The target is a SHOCT domain-containing protein from Rhodococcus: MSTVRATPDNEIAARLAAEFEGHIPKYRIEAVIAGCFADLRGIPAPDLPELGERLARQRLLDLIVRGQDMAIRAREAQLAAQHATDQYIRQVTGGSADDQIADAKALHESGAITAAEFEQLEARALEQKTLRRGEIPSR

The starting binder is a nanobody: QVQLVESGGALVQPGGSLRLSCAASGFTLSTAIIRWYRQAPGKEREWVAGMLYGVGFTSYEDSVKGRFTISRDDARNTVYLQMNSLKPEDTAVYYCNVAFGREYWGQGTQVTVSS

Structure prediction before any mutation:
């Protein structure tokens, strides 16, 4: 009948699942372990299971750190984009209405703002132009 | 694109020394397994040395122990093989191999030990 396979990977997977509880699901840990032992093929080492577990632990730690770095960079990019948009809007609302409309049109044509955002900026600039000419709002 | 480029192979006298380099591009050597192989004319490719990055393990084929040393420079993404006390039987094309989910091979660099 079939032979029983030695499964040091199961014991390693259990230890690493406990160590990384709440960070990495067990099925991904098992995939990392399998990849480590596949990569170790052909290396003559007396303590291959111990070395494979140490390598897997380092790869799992690297996955966590890389994921955190990517999330931080995405948040920083989002904040930088908001800042650049805010800064440009402040600049254009400080100029003449015609300048503000031209600047908003350039932003829309470049894809930096939507059509709805352009219309909102245009309407604001025209409102300020009316007030600057000293016209009294009709009722 | 991932590439491994070996360099440092030369003609050298018996007893001499060489340092081979393996520069990785398009790939970071972080938790990769790094190996050196060699192939002499008319022979099969044989394993020479290995390094498990991050766990401090190195291993060497018996005939090169004490003469060859594998090391790395993480800032340059480069692996080295320092070869001392070279013998004519060390004459071969030396290949860098990196394993991280896949195996990557360099083009090889020729080492010739002859008077």
């Amino acid at each position: 009948m079939s032979t029983v396979r030695a499964t040091p990977d199961n014991e390693i997977a259990a230890r690493l699942a406990a160590e990384f509880e709440g960070h990495i699901p067990k099925y991904r840990i098992e995939a990392v372990i399998a990849g480590c032992f596949a990569d170790l093929r052909g290396i003559p080492a007396p303590d291959l299971p111990e070395l494979g577990e140490r390598l897997a632990r380092q790869r799992l730690l690297d996955l966590i750190v890389r994921g955190q770095d990517m999330a931080i960079r995405a948040r920083e990019a989002q904040l930088a984009a908001q800042h650049a948009t805010d800064q440009y809007i402040r600049q254009v609302t400080g100029g003449s209405a015609d300048d503000q409309i031209a600047d908003a049109k350039a932003l829309h044509e470049s894809g930096a703002i939507t059509a709805a955002e352009f219309e909102q900026l245009e309407a604001r600039a025209l409102e300020q132009k009316t007030l600057r000419r000293g016209e009294i709002p009709s009722r | 694109q991932v590439q491994l480029v070996e360099s440092g192979g030369a003609l050298v006298q018996p007893g001499g020394s060489l340092r081979l380099s393996c520069a990785a591009s398009g790939f970071t050597l972080s938790t990769a397994i790094i190996r050196w192989y060699r192939q002499a004319p008319g022979k099969e490719r044989e394993w020479v040395a290995g390094m498990l990055y991050g766990v401090g393990f190195t291993s060497y084929e018996d005939s090169v122990k004490g003469r060859f040393t594998i090391s790395r420079d993480d800032a340059r993404n480069t692996v080295y093989l320092q070869m001392n006390s070279l013998k004519p039987e060390d004459t071969a094309v030396y290949y860098c191999n990196v394993a991280f989910g896949r195996e990557y091979w360099g083009q090889g660099t020729q080492v010739t030990v002859s008077s």

The site spans two target helices and the loop between them. Target L40, I43, P44, A45, L51 and L55 offer a nonpolar surface, bordered by the charges of D39, R41, R54, R59, D62 and R66. Residues are numbered sequentially along each chain, not by an antibody scheme. Every structure and outcome here is computed rather than measured.

Each trial edits the template, the best design so far. The first is I33F/F57I. In CDR1, I33 rests against target D39, L40, I43 and L55, while F57 in CDR2 covers target A45 and L51. Predicted binding is weaker. The variant cannot be placed reliably, so neither swap between branched and aromatic side chains can be singled out.

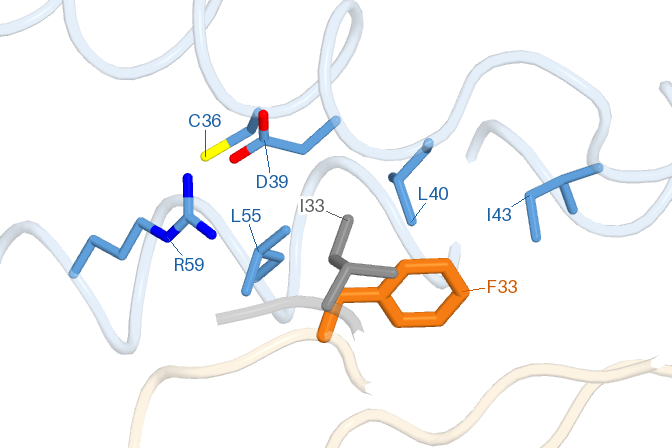
I33F among target D39, L40, I43 and L55, with the old side chain gray, the new one orange and target residues blue. Here and below, any dashes link polar atoms that lie close in one sampled model; the text goes by what most predictions agree on, which may be fewer bonds.

S59H replaces a CDR2 serine that hydrogen-bonds to the backbone of target P44. The edit is expected to reduce affinity. No dependable pose emerges, but a histidine ring may be unable to reproduce the small hydroxyl's bond.

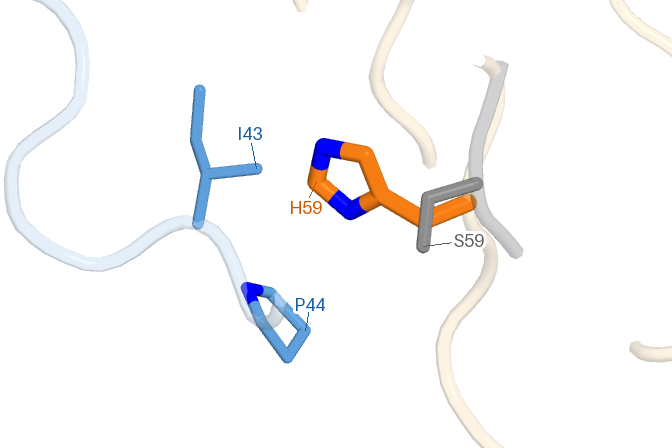
S59H beside target I43 and P44.

F100A/G101E changes CDR3, where F100 lies against target R59 and the G101 backbone bonds to target D39. Predicted binding is reduced, and the pose is uncertain. Losing the ring's surface or bringing an acid near D39 could be responsible.

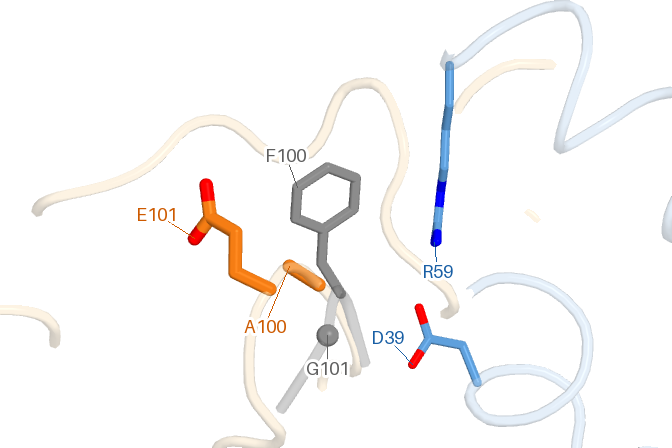
F100A/G101E laid onto the earlier pose, with target D39 and R59.

G54A/A99R enlarges a CDR2 glycine that grazes target Q58 and a CDR3 alanine that touches target D39. Predicted binding is improved, and the pair enters the template. A54 now sits against Q58, and R99 forms a salt bridge with D39, despite the nearby positive charge of target R41. Either new contact could explain the gain.

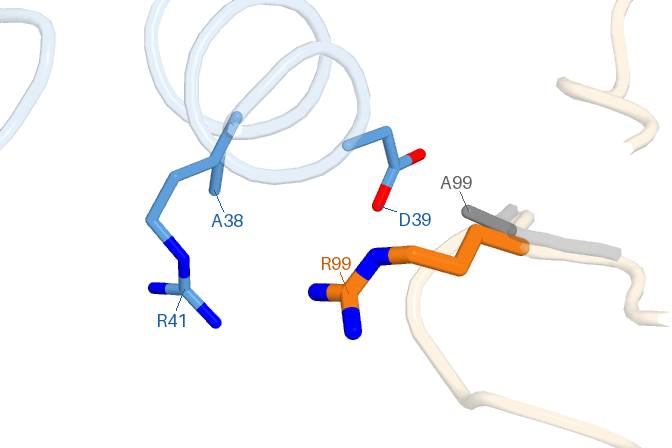
A99R with target A38, D39 and R41.

In R35K/F57D, the CDR1 arginine being replaced bonds to the backbone of target D39 and R41 and leans on I43. F57 covers target I43, A45 and L51. Predicted binding is much weaker, with no trustworthy pose. Lysine may fail to span both backbone sites, and aspartate is probably a poor match for a nonpolar patch.

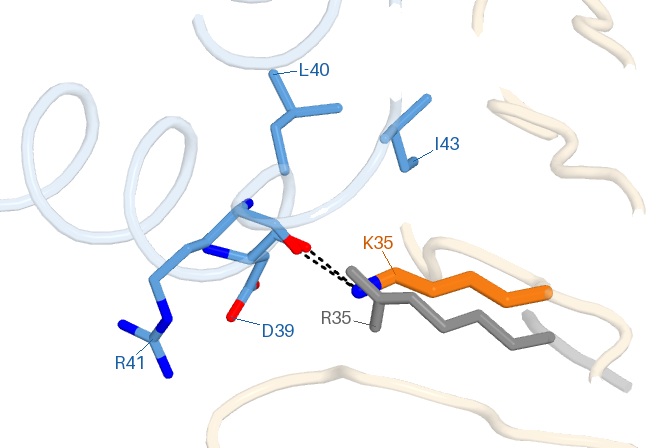
R35K near target D39, R41 and I43.

L52I moves a side-chain branch in CDR2, where the leucine touches target L40 and L51. This is expected to enhance affinity, and I52 is carried forward. The isoleucine touches only L51 in this model, so the contacts do not explain the improvement.

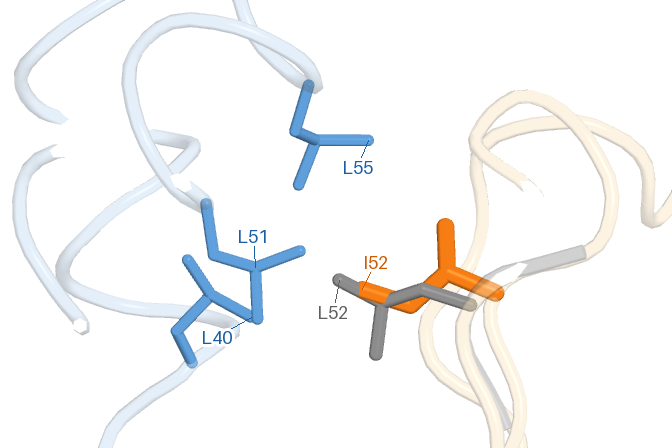
L52I facing target L40, L51 and L55.

T31D/S59I removes two hydroxyls. T31 in CDR1 nestles against target Q58 and R59, with a backbone hydrogen bond to the latter, and binder S59 bonds to target P44. Predicted binding is greatly reduced. The pose is unresolved, though isoleucine cannot make serine's side-chain bond, and aspartate might be repelled by target D62.

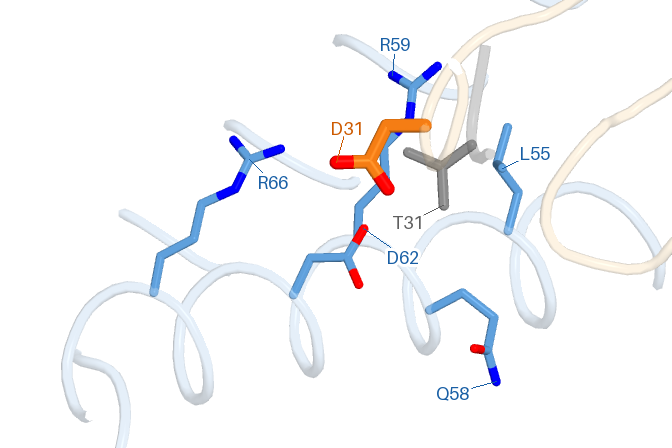
T31D laid onto the earlier pose, with target Q58, R59 and D62.

T28A/T31I changes that same threonine beside target Q58 and R59, along with a CDR1 neighbor that only brushes target R66. Predicted binding is far weaker. A28 has no steady contact, while I31 keeps the backbone bond but trades Q58 for target D62. Binder V55 and S59 lose their bonds to target R54 and P44, suggesting a shift that reaches CDR2.

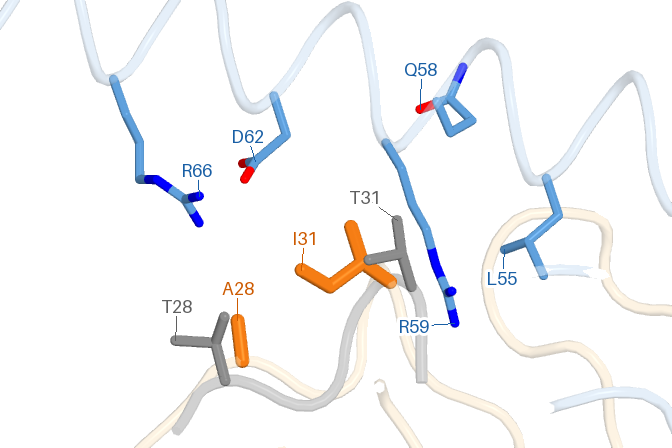
T28A/T31I with target Q58, R59, D62 and R66.

F100E/G101Y replaces the ring on target R59 and the glycine bonded to target D39. A large loss of affinity is expected. E100 forms a salt bridge with target R66 but lies near the acidic D62, and Y101 rests on R66 without the D39 bond. The CDR2 bonds to target R54 and P44 also disappear, so the new contacts seem to come at the expense of the original fit.

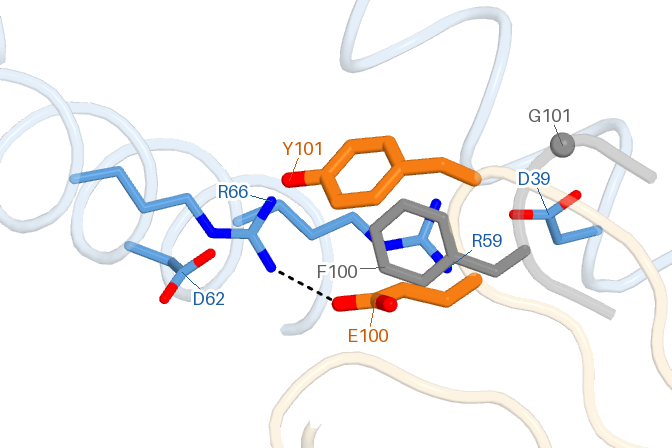
F100E/G101Y with target D39, R59, D62 and R66.

T31I alone revisits the threonine against target Q58 and R59. Predicted binding is reduced. I31 again swaps Q58 for target D62, and binder S59 again lets go of target P44. The bulkier side chain appears sufficient to disturb a hydrogen bond in another loop.

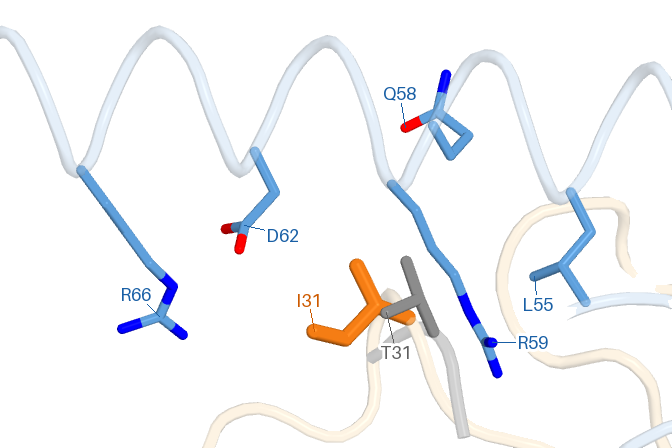
T31I beside target Q58, R59 and D62.

R99L/G101F puts nonpolar side chains at two positions that contact target D39. Predicted binding falls sharply. L99 touches target D39 and G42, and F101 reaches target G35 and R59 while keeping its backbone bond. However, binder R35 exchanges its bonds to target D39 and R41 for one to G42, and I52 leaves target L51. The added packing probably displaces more useful contacts.

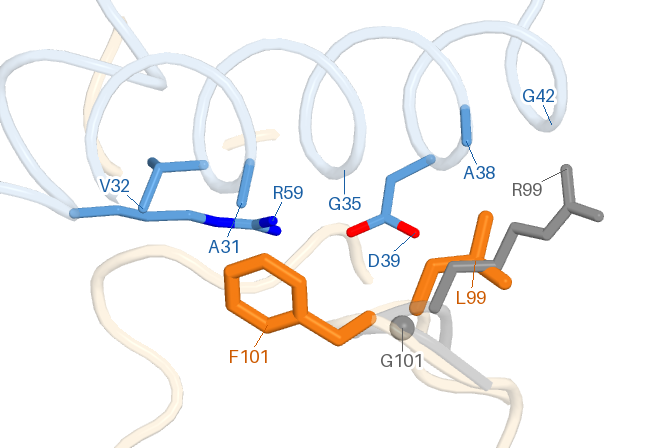
R99L/G101F with target G35, D39, G42 and R59.

F57Y/S59W alters the ring over target I43, A45 and L51 and the serine bonded to target P44. Predicted binding is essentially unchanged, so the template stays. Y57 takes over the P44 backbone bond and adds target P46, while W59 lies on I43 and P44. Binder R35 loses its bonds to the target backbone, which may cancel those gains. Position 59 can evidently hold a large residue, at least alongside Y57.

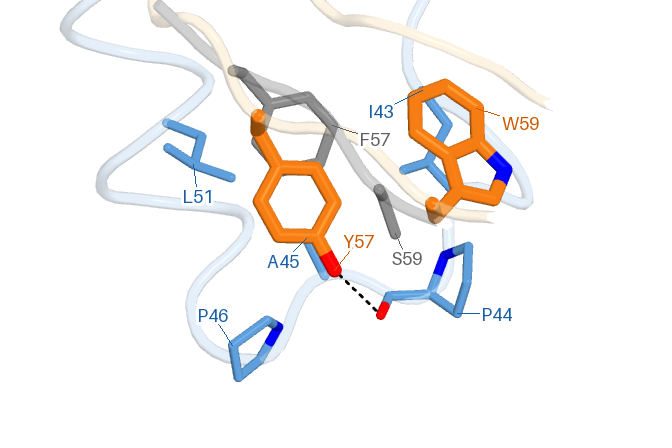
F57Y/S59W along target I43, P44, A45, P46 and L51.

A54Y/V55A/F57L reshapes CDR2. In the template, A54 touches target Q58, V55 meets target R54 through packing and a backbone bond, and F57 covers target I43, A45 and L51. The combination is expected to reduce affinity greatly. Y54 gains a hydrogen bond to Q58 and contact with R54, but A55 merely skims L51, and L57 retains only L51. Thinner nonpolar coverage may be the cause, together with the loss of the R35 and S59 bonds to target D39 and P44.

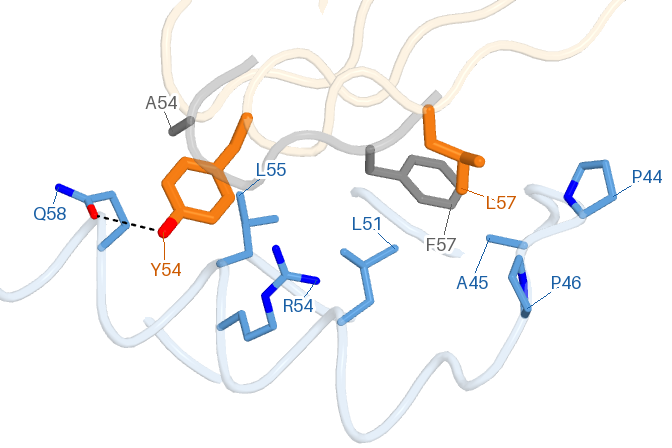
A54Y and F57L with target A45, L51, R54 and Q58.

V55L/F100D edits the valine on target R54 and the phenylalanine on target R59. Predicted binding is stronger, and both edits join the template. Binder L55 loses the backbone bond but spans target L51 and R54. D100 forms a salt bridge with R59, although target D39 is close. Broader packing, charge pairing or both could account for the result.

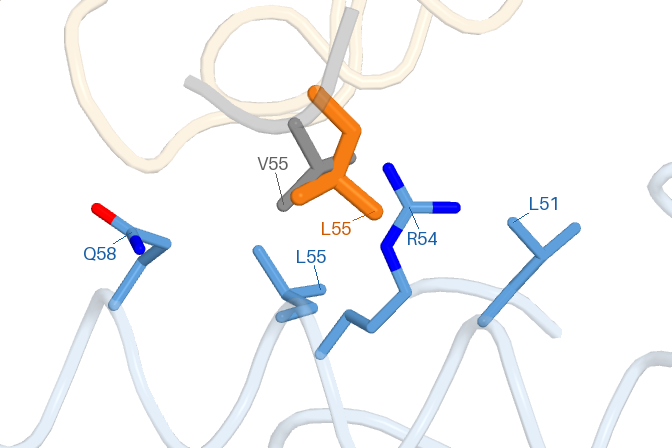
V55L beside target L51, R54, L55 and Q58.

R35Y/L55F replaces the arginine bonded to target D39 and R41 and the leucine on target L51 and R54. Predicted binding is weaker. Y35 bonds to the backbone of target D39 and G42, and F55 additionally reaches target L55. Meanwhile, binder R99 loses its salt bridge, and A54 and F57 lose target Q58 and P46 respectively. These losses may outweigh what the rings add.

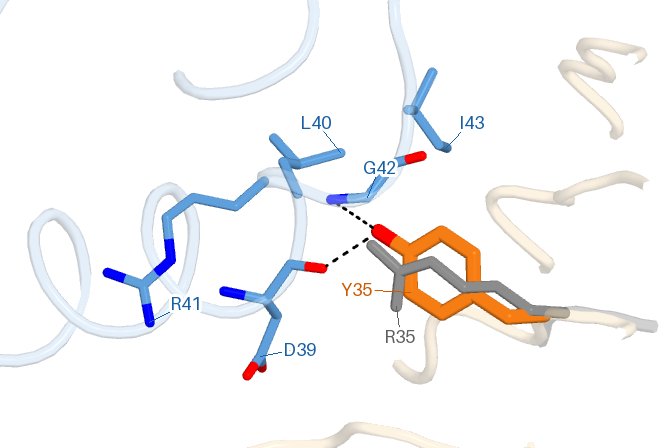
R35Y with target D39, R41, G42 and I43.

I33V/F57Y/G101Q touches all three CDRs. I33 contacts target D39, L40 and L55, F57 covers target A45, P46 and L51, and G101 bonds to target D39. Predicted binding is improved, making this the template. V33 trades target L55 for I43, Y57 bonds to the backbone of target P44, and Q101 preserves the backbone bond to D39. The tyrosine hydroxyl is a plausible contributor, but no variant isolates it.

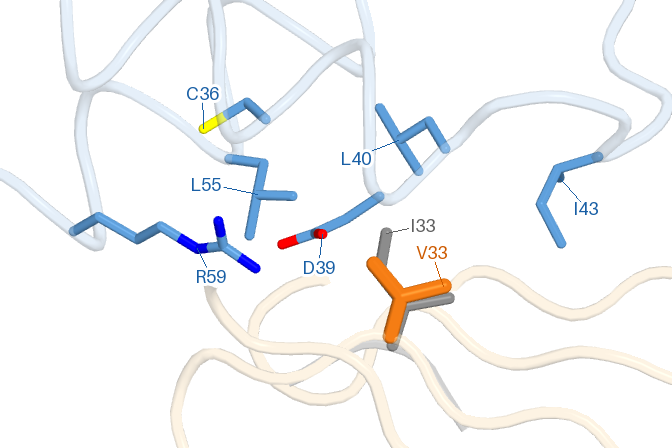
I33V among target D39, L40, I43 and L55.

I52F puts a ring in place of an isoleucine that now touches target L40, L51 and L55. Predicted binding is much weaker. F52 reaches target I43 in place of L55, while binder V33 loses I43 and the bond to target P44 passes from Y57 back to S59. The ring probably crowds its neighbors out of position.

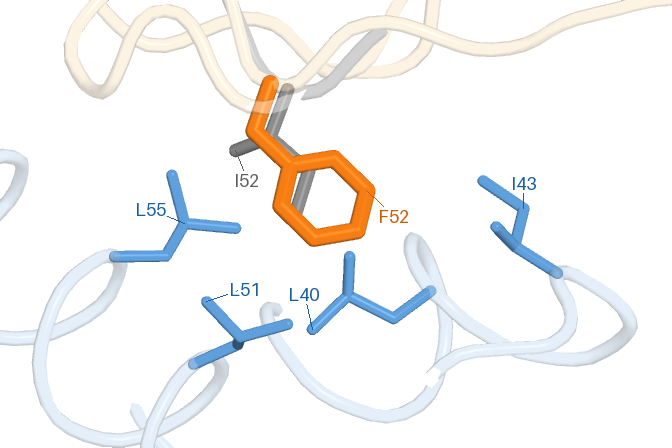
I52F with target L40, I43, L51 and L55.

The best design overall carries I33V/L52I/G54A/V55L/F57Y/A99R/F100D/G101Q, with a confidently modelled interface and far stronger predicted binding than the start: QVQLVESGGALVQPGGSLRLSCAASGFTLSTAVIRWYRQAPGKEREWVAGMIYALGYTSYEDSVKGRFTISRDDARNTVYLQMNSLKPEDTAVYYCNVRDQREYWGQGTQVTVSS

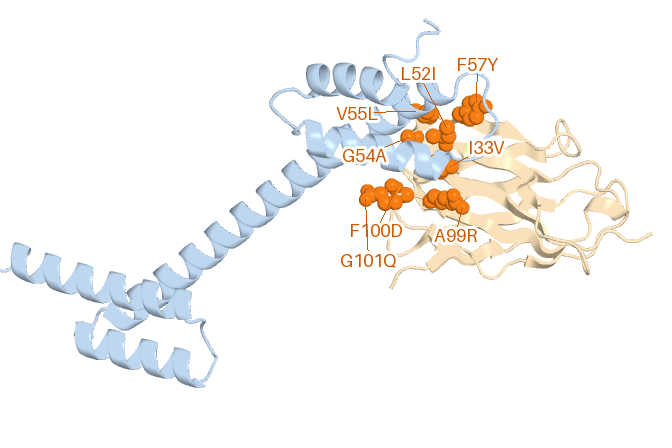
The final complex, with the target pale blue, the binder pale orange and side chains that differ from the start as orange spheres.

Against this target, the predictions favor moderately sized aliphatic side chains at binder positions 33, 52 and 55, covering the patch around target L40, I43 and L51. The clearest evidence is at 52, where single edits put isoleucine ahead of both leucine and phenylalanine. The favored designs also keep an aromatic at 57, framework W47 against target P44, and a hydroxyl at 57 or 59 to bond with that proline's backbone.

Around this core, the favored binder has a compact threonine at 31, alanine at 54 against target Q58, and arginine at 35 holding the backbone of target D39 and R41. In CDR3, arginine at 99 and the backbone of 101 engage target D39, while aspartate at 100 pairs with target R59. Several of these preferences come from combined edits, so their individual worth is uncertain.

The predictions argue against isoleucine at 31, phenylalanine at 52, histidine at 59, and combinations that remove R35 or the ring at 57 or put an aromatic at 101. Extra bulk often makes a new local contact here while breaking others elsewhere, so an edit is best judged across the whole interface.